# A helical minibinder for a Nitrospirales LprI domain protein

A binder at this site has to cover exposed hydrophobic side chains while accommodating the arginines, lysine and glutamines beside them, which are costly to shield from water without polar partners. The surface is mostly helical and belongs to the lysozyme inhibitor LprI N-terminal domain-containing protein from Nitrospirales.

Target sequence, possibly a single domain of the protein: MMVKSLYGIGLPLLLFLAWTCPAGSEPYSPSCGLAMEKVIKARKNFSAYQRTLQSARSRERVAYADLAVCARGGIFSVGRAVACNQASWKAPARTKELIEAEEDYRQARNEFEKSFEYAENSCLLSP

Starting binder, 94 residues: MTLEEALEAASKQLSPAAFKFFRRLMKKVAKEVEKIKADDDLDKDEKLEKYADLIESALKEIMKEGDKQGFSIKDVLAMIGLTLAYIDDQMAND

Predicted starting complex, target first:
Amino acid sequence: MMVKSLYGIGLPLLLFLAWTCPAGSEPYSPSCGLAMEKVIKARKNFSAYQRTLQSARSRERVAYADLAVCARGGIFSVGRAVACNQASWKAPARTKELIEAEEDYRQARNEFEKSFEYAENSCLLSP
Amino acid sequence: MTLEEALEAASKQLSPAAFKFFRRLMKKVAKEVEKIKADDDLDKDEKLEKYADLIESALKEIMKEGDKQGFSIKDVLAMIGLTLAYIDDQMAND
């Protein structure tokens, strides 16, 4: 650090202030900083898959409710026959979508948990 | 985890400045959680969206304040972990 003459106020003062900046001005190693950013991104991604899973559950529930209405019968018409045929195809398709959403949710959860563990290891246990 | 448990754990881990910020943050987070829980007009999908927004906002606020005040990285990670543990527990009990 400069002793008596701080090179005036201009450029030398700026260099001096850079030396006295809080430890947080470049606080983390590049790997730790990247790990922290990944935690936030992975958590946001996990939350998005949580919502997608809930939506897929709701759509399957509705599709099978529609199919059950068709199975209970009522006044038969061409329009109703078409709608019930569509329901018979839609319900299994919604089940496939739900299974995929459950797998994606589990993967996103695992990725988030790994990202947080990696951040802890990168930032606290290793430099 | 209850709010009191999160604050007690934080008081044992965080520097005084980080704890002061964390206490303020968690009081705000707890109010938002109670609003989400109490809102009967929100369906399950809408509540999950509100919780996700709260989580993202809280984590960003921790990172921003940590950079601003120069909190140690240990304190920043501890605050993130405790905030998530609290909100996840509250979500599970909603």
């Amino acid at each position: 650090m400069m002793v008596k003459s701080l090179y005036g106020i201009g450029l030398p003062l700026l260099l001096f202030l850079a030396w006295t900046c809080p430890a947080g001005s470049e606080p983390y190693s590049p790997s730790c900083g990247l790990a922290m950013e990944k935690v936030i991104k992975a958590r946001k991604n996990f939350s998005a898959y949580q919502r997608t899973l809930q939506s897929a559950r709701s759509r399957e529930r509705v599709a099978y409710a529609d199919l059950a209405v068709c199975a209970r019968g009522g006044i038969f018409s061409v329009g109703r026959a078409v709608a019930c045929n569509q329901a018979s195809w839609k319900a299994p398709a919604r089940t496939k979508e739900l299974i995929e959403a459950e797998e994606d949710y589990r993967q996103a959860r695992n990725e988030f948990e790994k990202s947080f563990e990696y951040a802890e290891n990168s930032c606290l246990l290793s430099p | 985890m209850t709010l009191e448990e999160a604050l007690e754990a934080a008081s044992k881990q965080l520097s005084p400045a980080a704890f002061k910020f964390f206490r303020r943050l968690m009081k705000k987070v707890a109010k938002e959680v109670e609003k989400i829980k109490a809102d009967d007009d929100l369906d399950k999908d809408e509540k999950l969206e509100k919780y996700a927004d709260l989580i993202e906002s809280a984590l960003k606020e921790i990172m921003k304040e940590g950079d601003k005040q120069g909190f140690s990285i240990k304190d920043v990670l501890a605050m993130i972990g405790l905030t998530l543990a609290y909100i996840d527990d509250q979500m599970a009990n909603d």

All structures and changes in binding described here are computational predictions, and none is confirmed by experiment. The binder meets the target through its third and fourth helices. Substitutions are always in the binder, and each mutant is built on and compared with the template, the best design up to that point.

## The surface around target R43 and R51

The first mutant is V76->L + L84->F, both in helix 4. V76 grazes target Y28 and M36, while L84 rests against target R43 and F112. Predicted binding is reduced, and the complex cannot be modelled reliably. Both side chains grow, so crowding is plausible, but this pair does not show which is responsible.

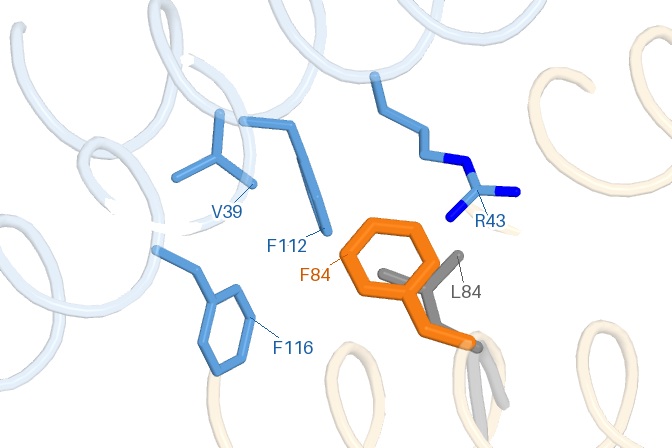
L84->F overlaid on the template pose, with the old side chain in gray, the new one in orange and target V39, R43, F112 and F116 in blue. In every panel, a dashed line is a polar contact in that particular model; some don't hold up in repeat predictions, and the text doesn't count them.

A52->K replaces a helix 3 alanine that lightly touches target S47 and R51. Predicted binding is much weaker, with no dependable placement of the binder. A long, positive side chain may be both cramped here and repelled by target R51.

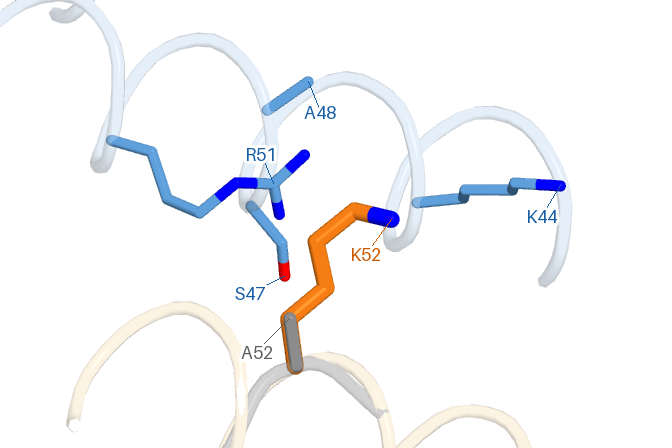
A52->K overlaid on the template pose, beside target K44, S47, A48 and R51.

L48->E + L84->G changes two leucines, the first lying against target R51 and Q54, the second against target R43 and F112. This mutant is far inferior by the score, and its binding geometry is uncertain. Leucine can cover the hydrocarbon stem of an arginine, so lost nonpolar contact at either position could matter. Glycine may also destabilize helix 4.

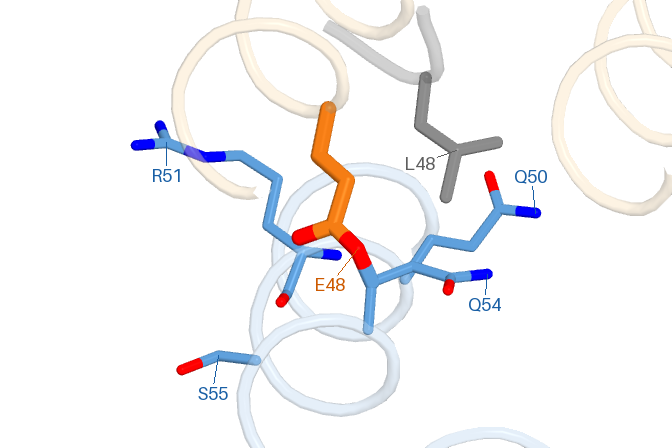
L48->E with target Q50, R51, Q54 and S55.

In L48->M + D88->E, the leucine on target R51 and Q54 changes along with the aspartate that forms a salt bridge to target R43. Predicted binding is sharply reduced, and no trustworthy pose emerges. Both substitutions preserve chemical class, which suggests that shape or length matters at one or both positions.

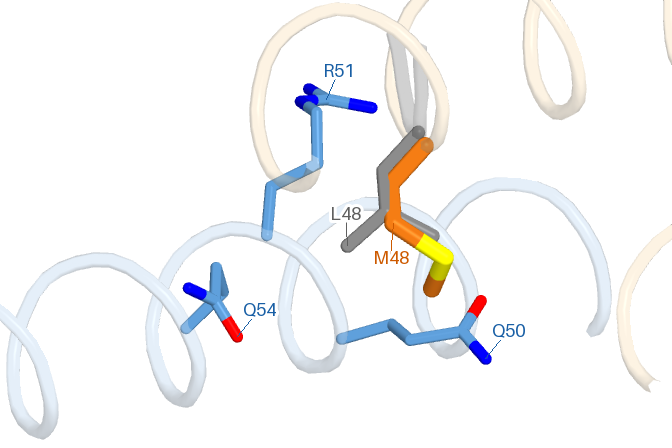
L48->M overlaid on the template pose, near target Q50, R51 and Q54.

D88->E alone lengthens the partner of target R43 by one methylene. Predicted binding is weaker, again without a reliable pose. Since the charge is retained, the salt bridge probably depends on the shorter reach of aspartate. The larger loss in the preceding pair suggests that L48->M adds a cost there.

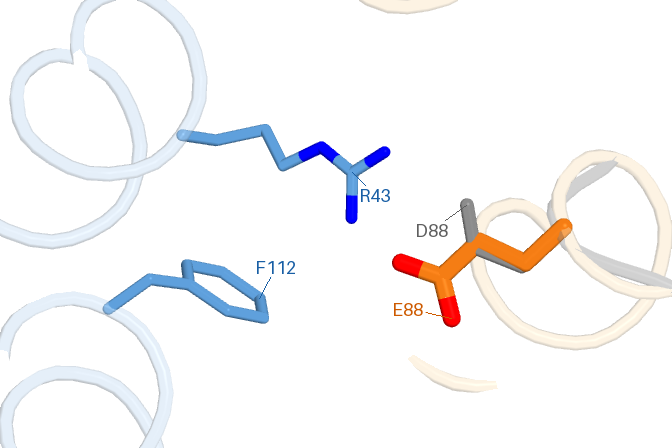
D88->E overlaid on the template pose, near target R43 and F112.

D88->Q exchanges the same salt-bridging aspartate for a neutral amide. The result is much weaker predicted binding, and the new contacts cannot be assigned. Glutamine is about the size of glutamate yet fares worse, implying that the negative charge opposite target R43 counts as well as the length.

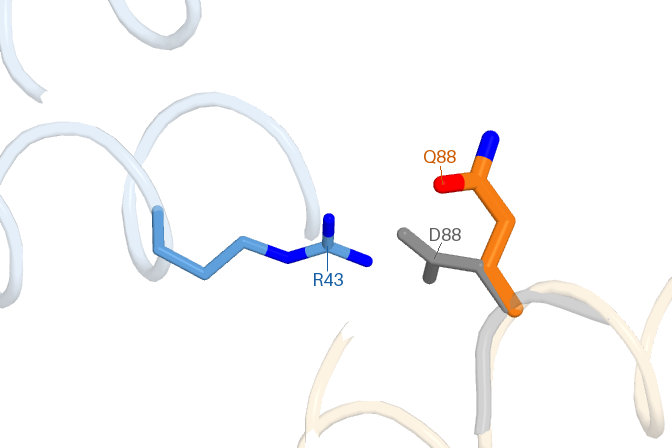
D88->Q overlaid on the template pose, beside target R43.

A52->T puts a branched, uncharged residue in place of the alanine near target S47 and R51. Predicted binding is greatly reduced, and the binder has no well-defined position. Charge repulsion cannot explain both this result and the lysine one, so a shortage of room is the likelier shared cause.

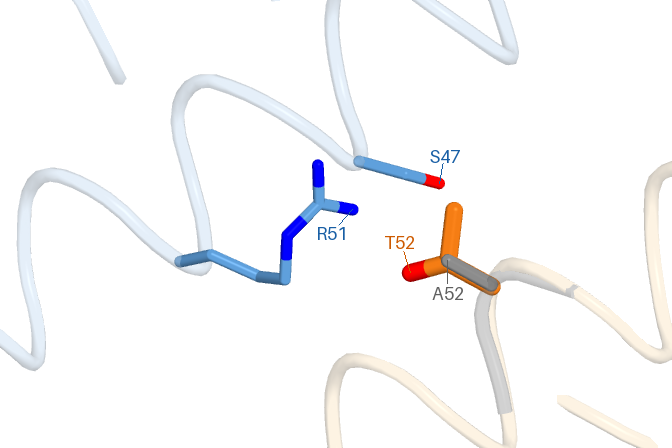
A52->T overlaid on the template pose, with target S47 and R51.

With D88->W, a large aromatic ring replaces the carboxylate paired with target R43. By the score, the mutant is far inferior, and it yields no credible complex. Tryptophan removes the charge and adds bulk, so all three replacements are consistent with a preference for a short acid.

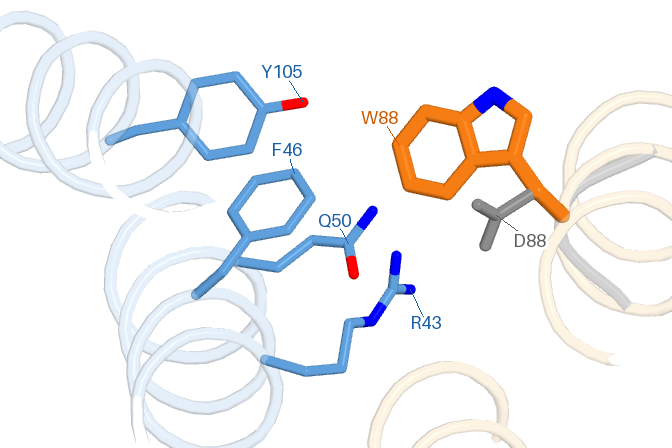
D88->W overlaid on the template pose, among target R43, F46, Q50 and Y105.

S15->T + L48->E alters a loop serine with no persistent target contact and the leucine covering target R51 and Q54. Predicted binding is reduced, leaving the pose unresolved. Glutamate might be expected to pair with target R51, but neither mutant carrying it shows a benefit. Loss of the leucine is a reasonable suspect, although that substitution is not isolated.

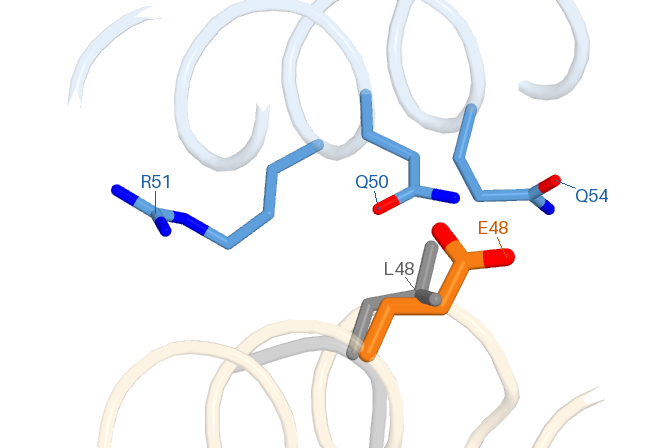
L48->E overlaid on the template pose, facing target Q50, R51 and Q54.

## Along helix 3, from target Y28 to S55

The template is still the starting design when D67->Q replaces an aspartate that just reaches target G24. Predicted binding is improved, and Q67 enters the template. The glutamine lies against Y28 in a target loop, probably because a longer, neutral side chain reaches the ring and gives up its water more easily than a carboxylate.

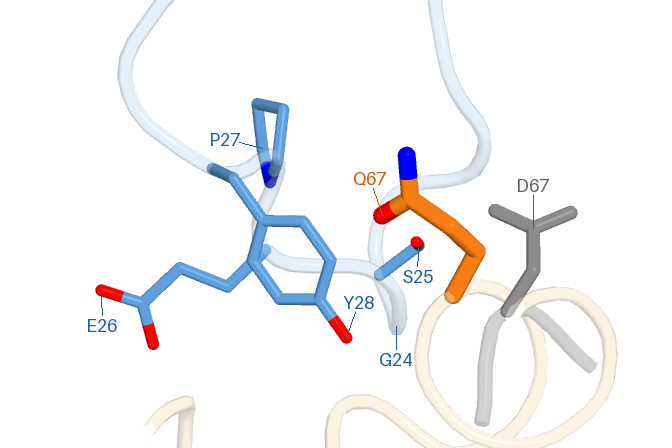
D67->Q beside target G24, S25, E26, P27 and Y28.

Next comes A52->N + L59->F. In this template, A52 brushes target S47, and L59 sits against target I40 and R43. Predicted binding is much weaker, with no convincing arrangement of the two chains. The loss agrees with the other enlargements of binder A52, so it says little about phenylalanine at position 59.

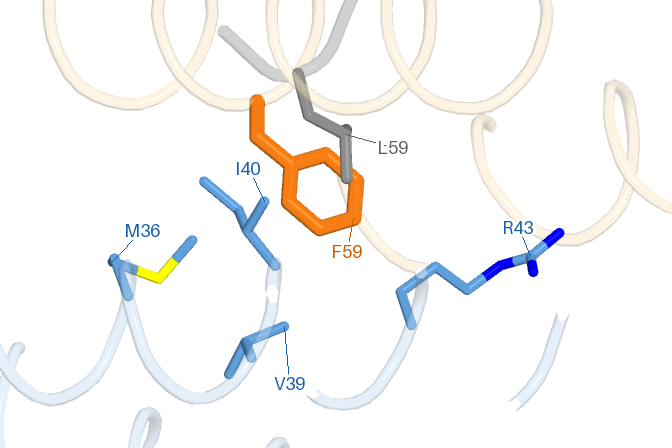
L59->F with target M36, V39, I40 and R43.

D45->E extends an acid in marginal contact with target R51 and Q54. The mutant is superior by the score, and E45 is carried forward with Q67. Its contacts remain light but now include target S55. Extra reach may bring the charge into a better position near target R51, though no salt bridge appears and the contacts explain little.

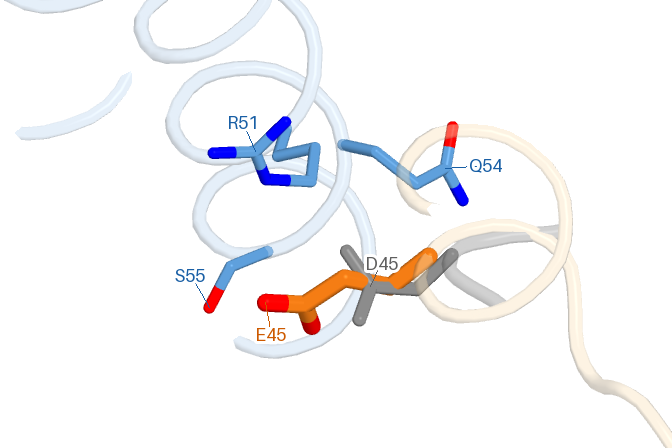
D45->E near target R51, Q54 and S55.

G66->A adds a methyl group where the binder skims target Y28. Predicted binding is reduced. The alanine makes no lasting target contact, the pose shifts, and binder K60 loses its contact with target I40. Alanine usually stabilizes a helix relative to glycine, but here the added volume may disturb a close approach.

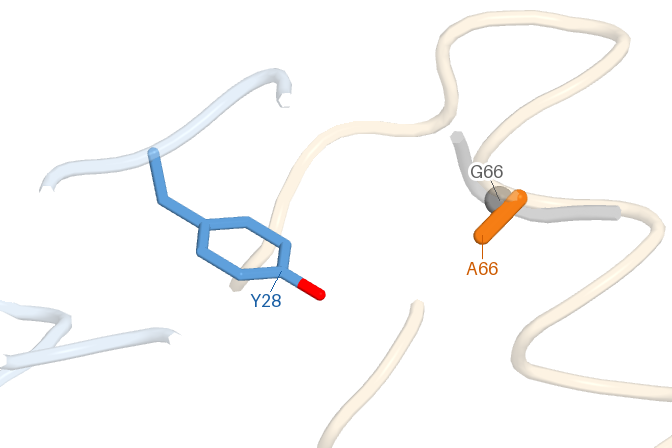
G66->A beside target Y28.

E45->S + M91->N changes two peripheral residues: E45, at the edge of target R51, Q54 and S55, and M91 of helix 4, which grazes target Q50. This pair is inferior by the score. Binder S45 no longer reaches target S55 and binder N91 has no consistent partner, although binder L77 gains contact with target A119. Losing either the charge or the methionine contact could account for the result.

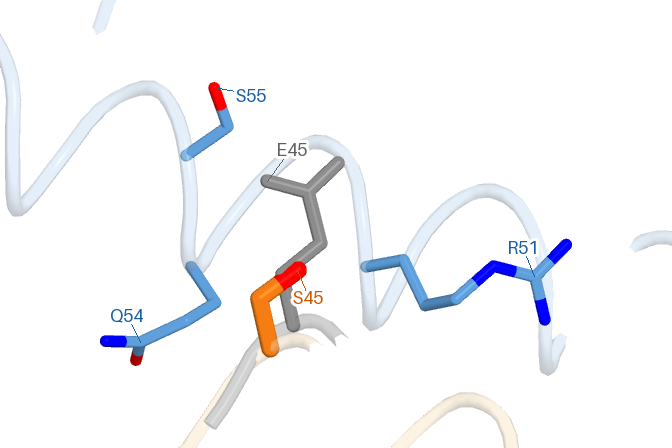
E45->S with target R51, Q54 and S55.

## Helix 4 and the hydrophobic patch

V76->L, now on its own, enlarges the valine that lightly contacts target Y28 and M36. Predicted binding is weaker. The leucine finds no stable target contact, and the binder moves, separating its K60 from target I40. As with G66->A, extra volume near target Y28 seems to displace the binder.

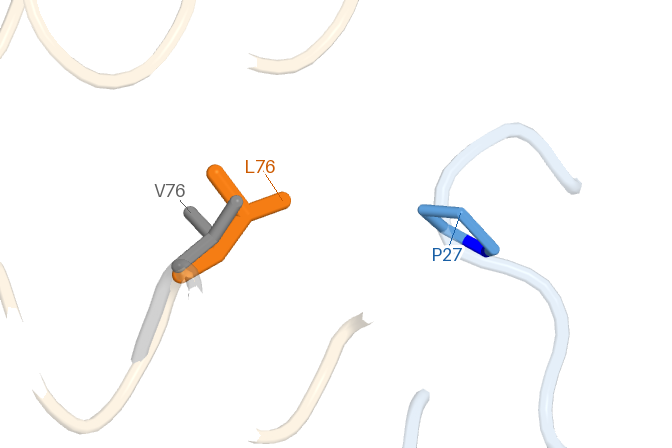
V76->L near target P27, with the template binder overlaid on the new pose.

I73->S + I80->F replaces one isoleucine lying against target Y28, C32 and C123 and another resting on target F116. Predicted binding is stronger, and both substitutions are kept. Binder S73 retains contact with target Y28 and C123 and forms a hydrogen bond to the latter's backbone. Binder F80 spans target V39, I40 and F116. Nearby, binder V76 settles onto target M36, and binder L77 onto target A119 and C123. The small serine may let the helix seat more closely while the ring covers more nonpolar surface, but their contributions cannot be separated.

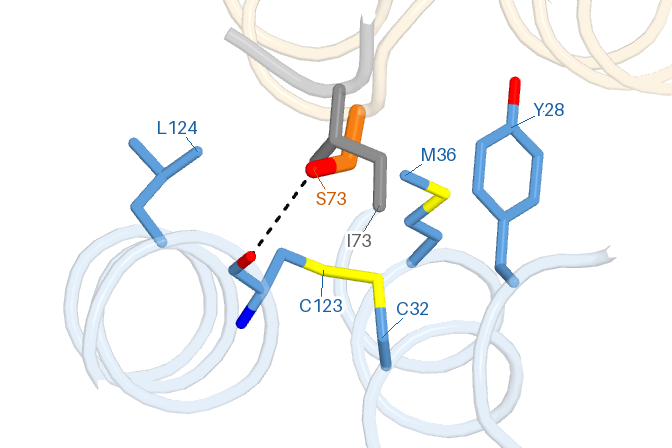
I73->S with target Y28, C32, M36, C123 and L124.

## The interface as a whole

The best design carries D45->E + D67->Q + I73->S + I80->F. Its predicted binding is much stronger than that of the starting design, and its interface is modelled with confidence.

Final sequence: MTLEEALEAASKQLSPAAFKFFRRLMKKVAKEVEKIKADDDLDKEEKLEKYADLIESALKEIMKEGQKQGFSSKDVLAMFGLTLAYIDDQMAND

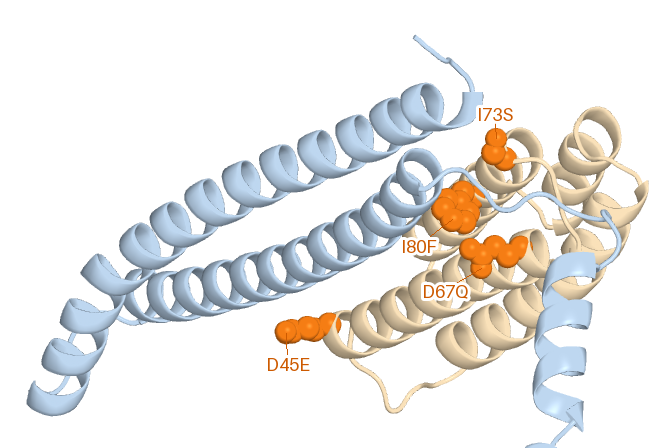
The final complex, with the target in pale blue, the binder in pale orange and side chains that differ from the start as orange spheres.

The predictions favor a nonpolar center, in which binder L59, M63, V76, L77, F80 and L84 cover target M36, V39, I40, F112, F116 and L124. An aromatic ring at binder position 80 is favored in combination with a small hydrogen-bonding residue at 73.

On the basic side, the clearest preference is for aspartate at binder position 88, opposite target R43. Binder E56 also forms a modelled salt bridge to target K44, though no mutant tests it. Leucines at binder positions 48 and 84 appear worth keeping, on evidence from paired substitutions only. At the ends of helix 3, the predictions favor glutamate at 45 and neutral glutamine at 67, the latter against target Y28.

They disfavor lengthening or neutralizing binder D88 and enlarging binder A52, G66 or V76, where light contact with the target does not appear to mean spare room.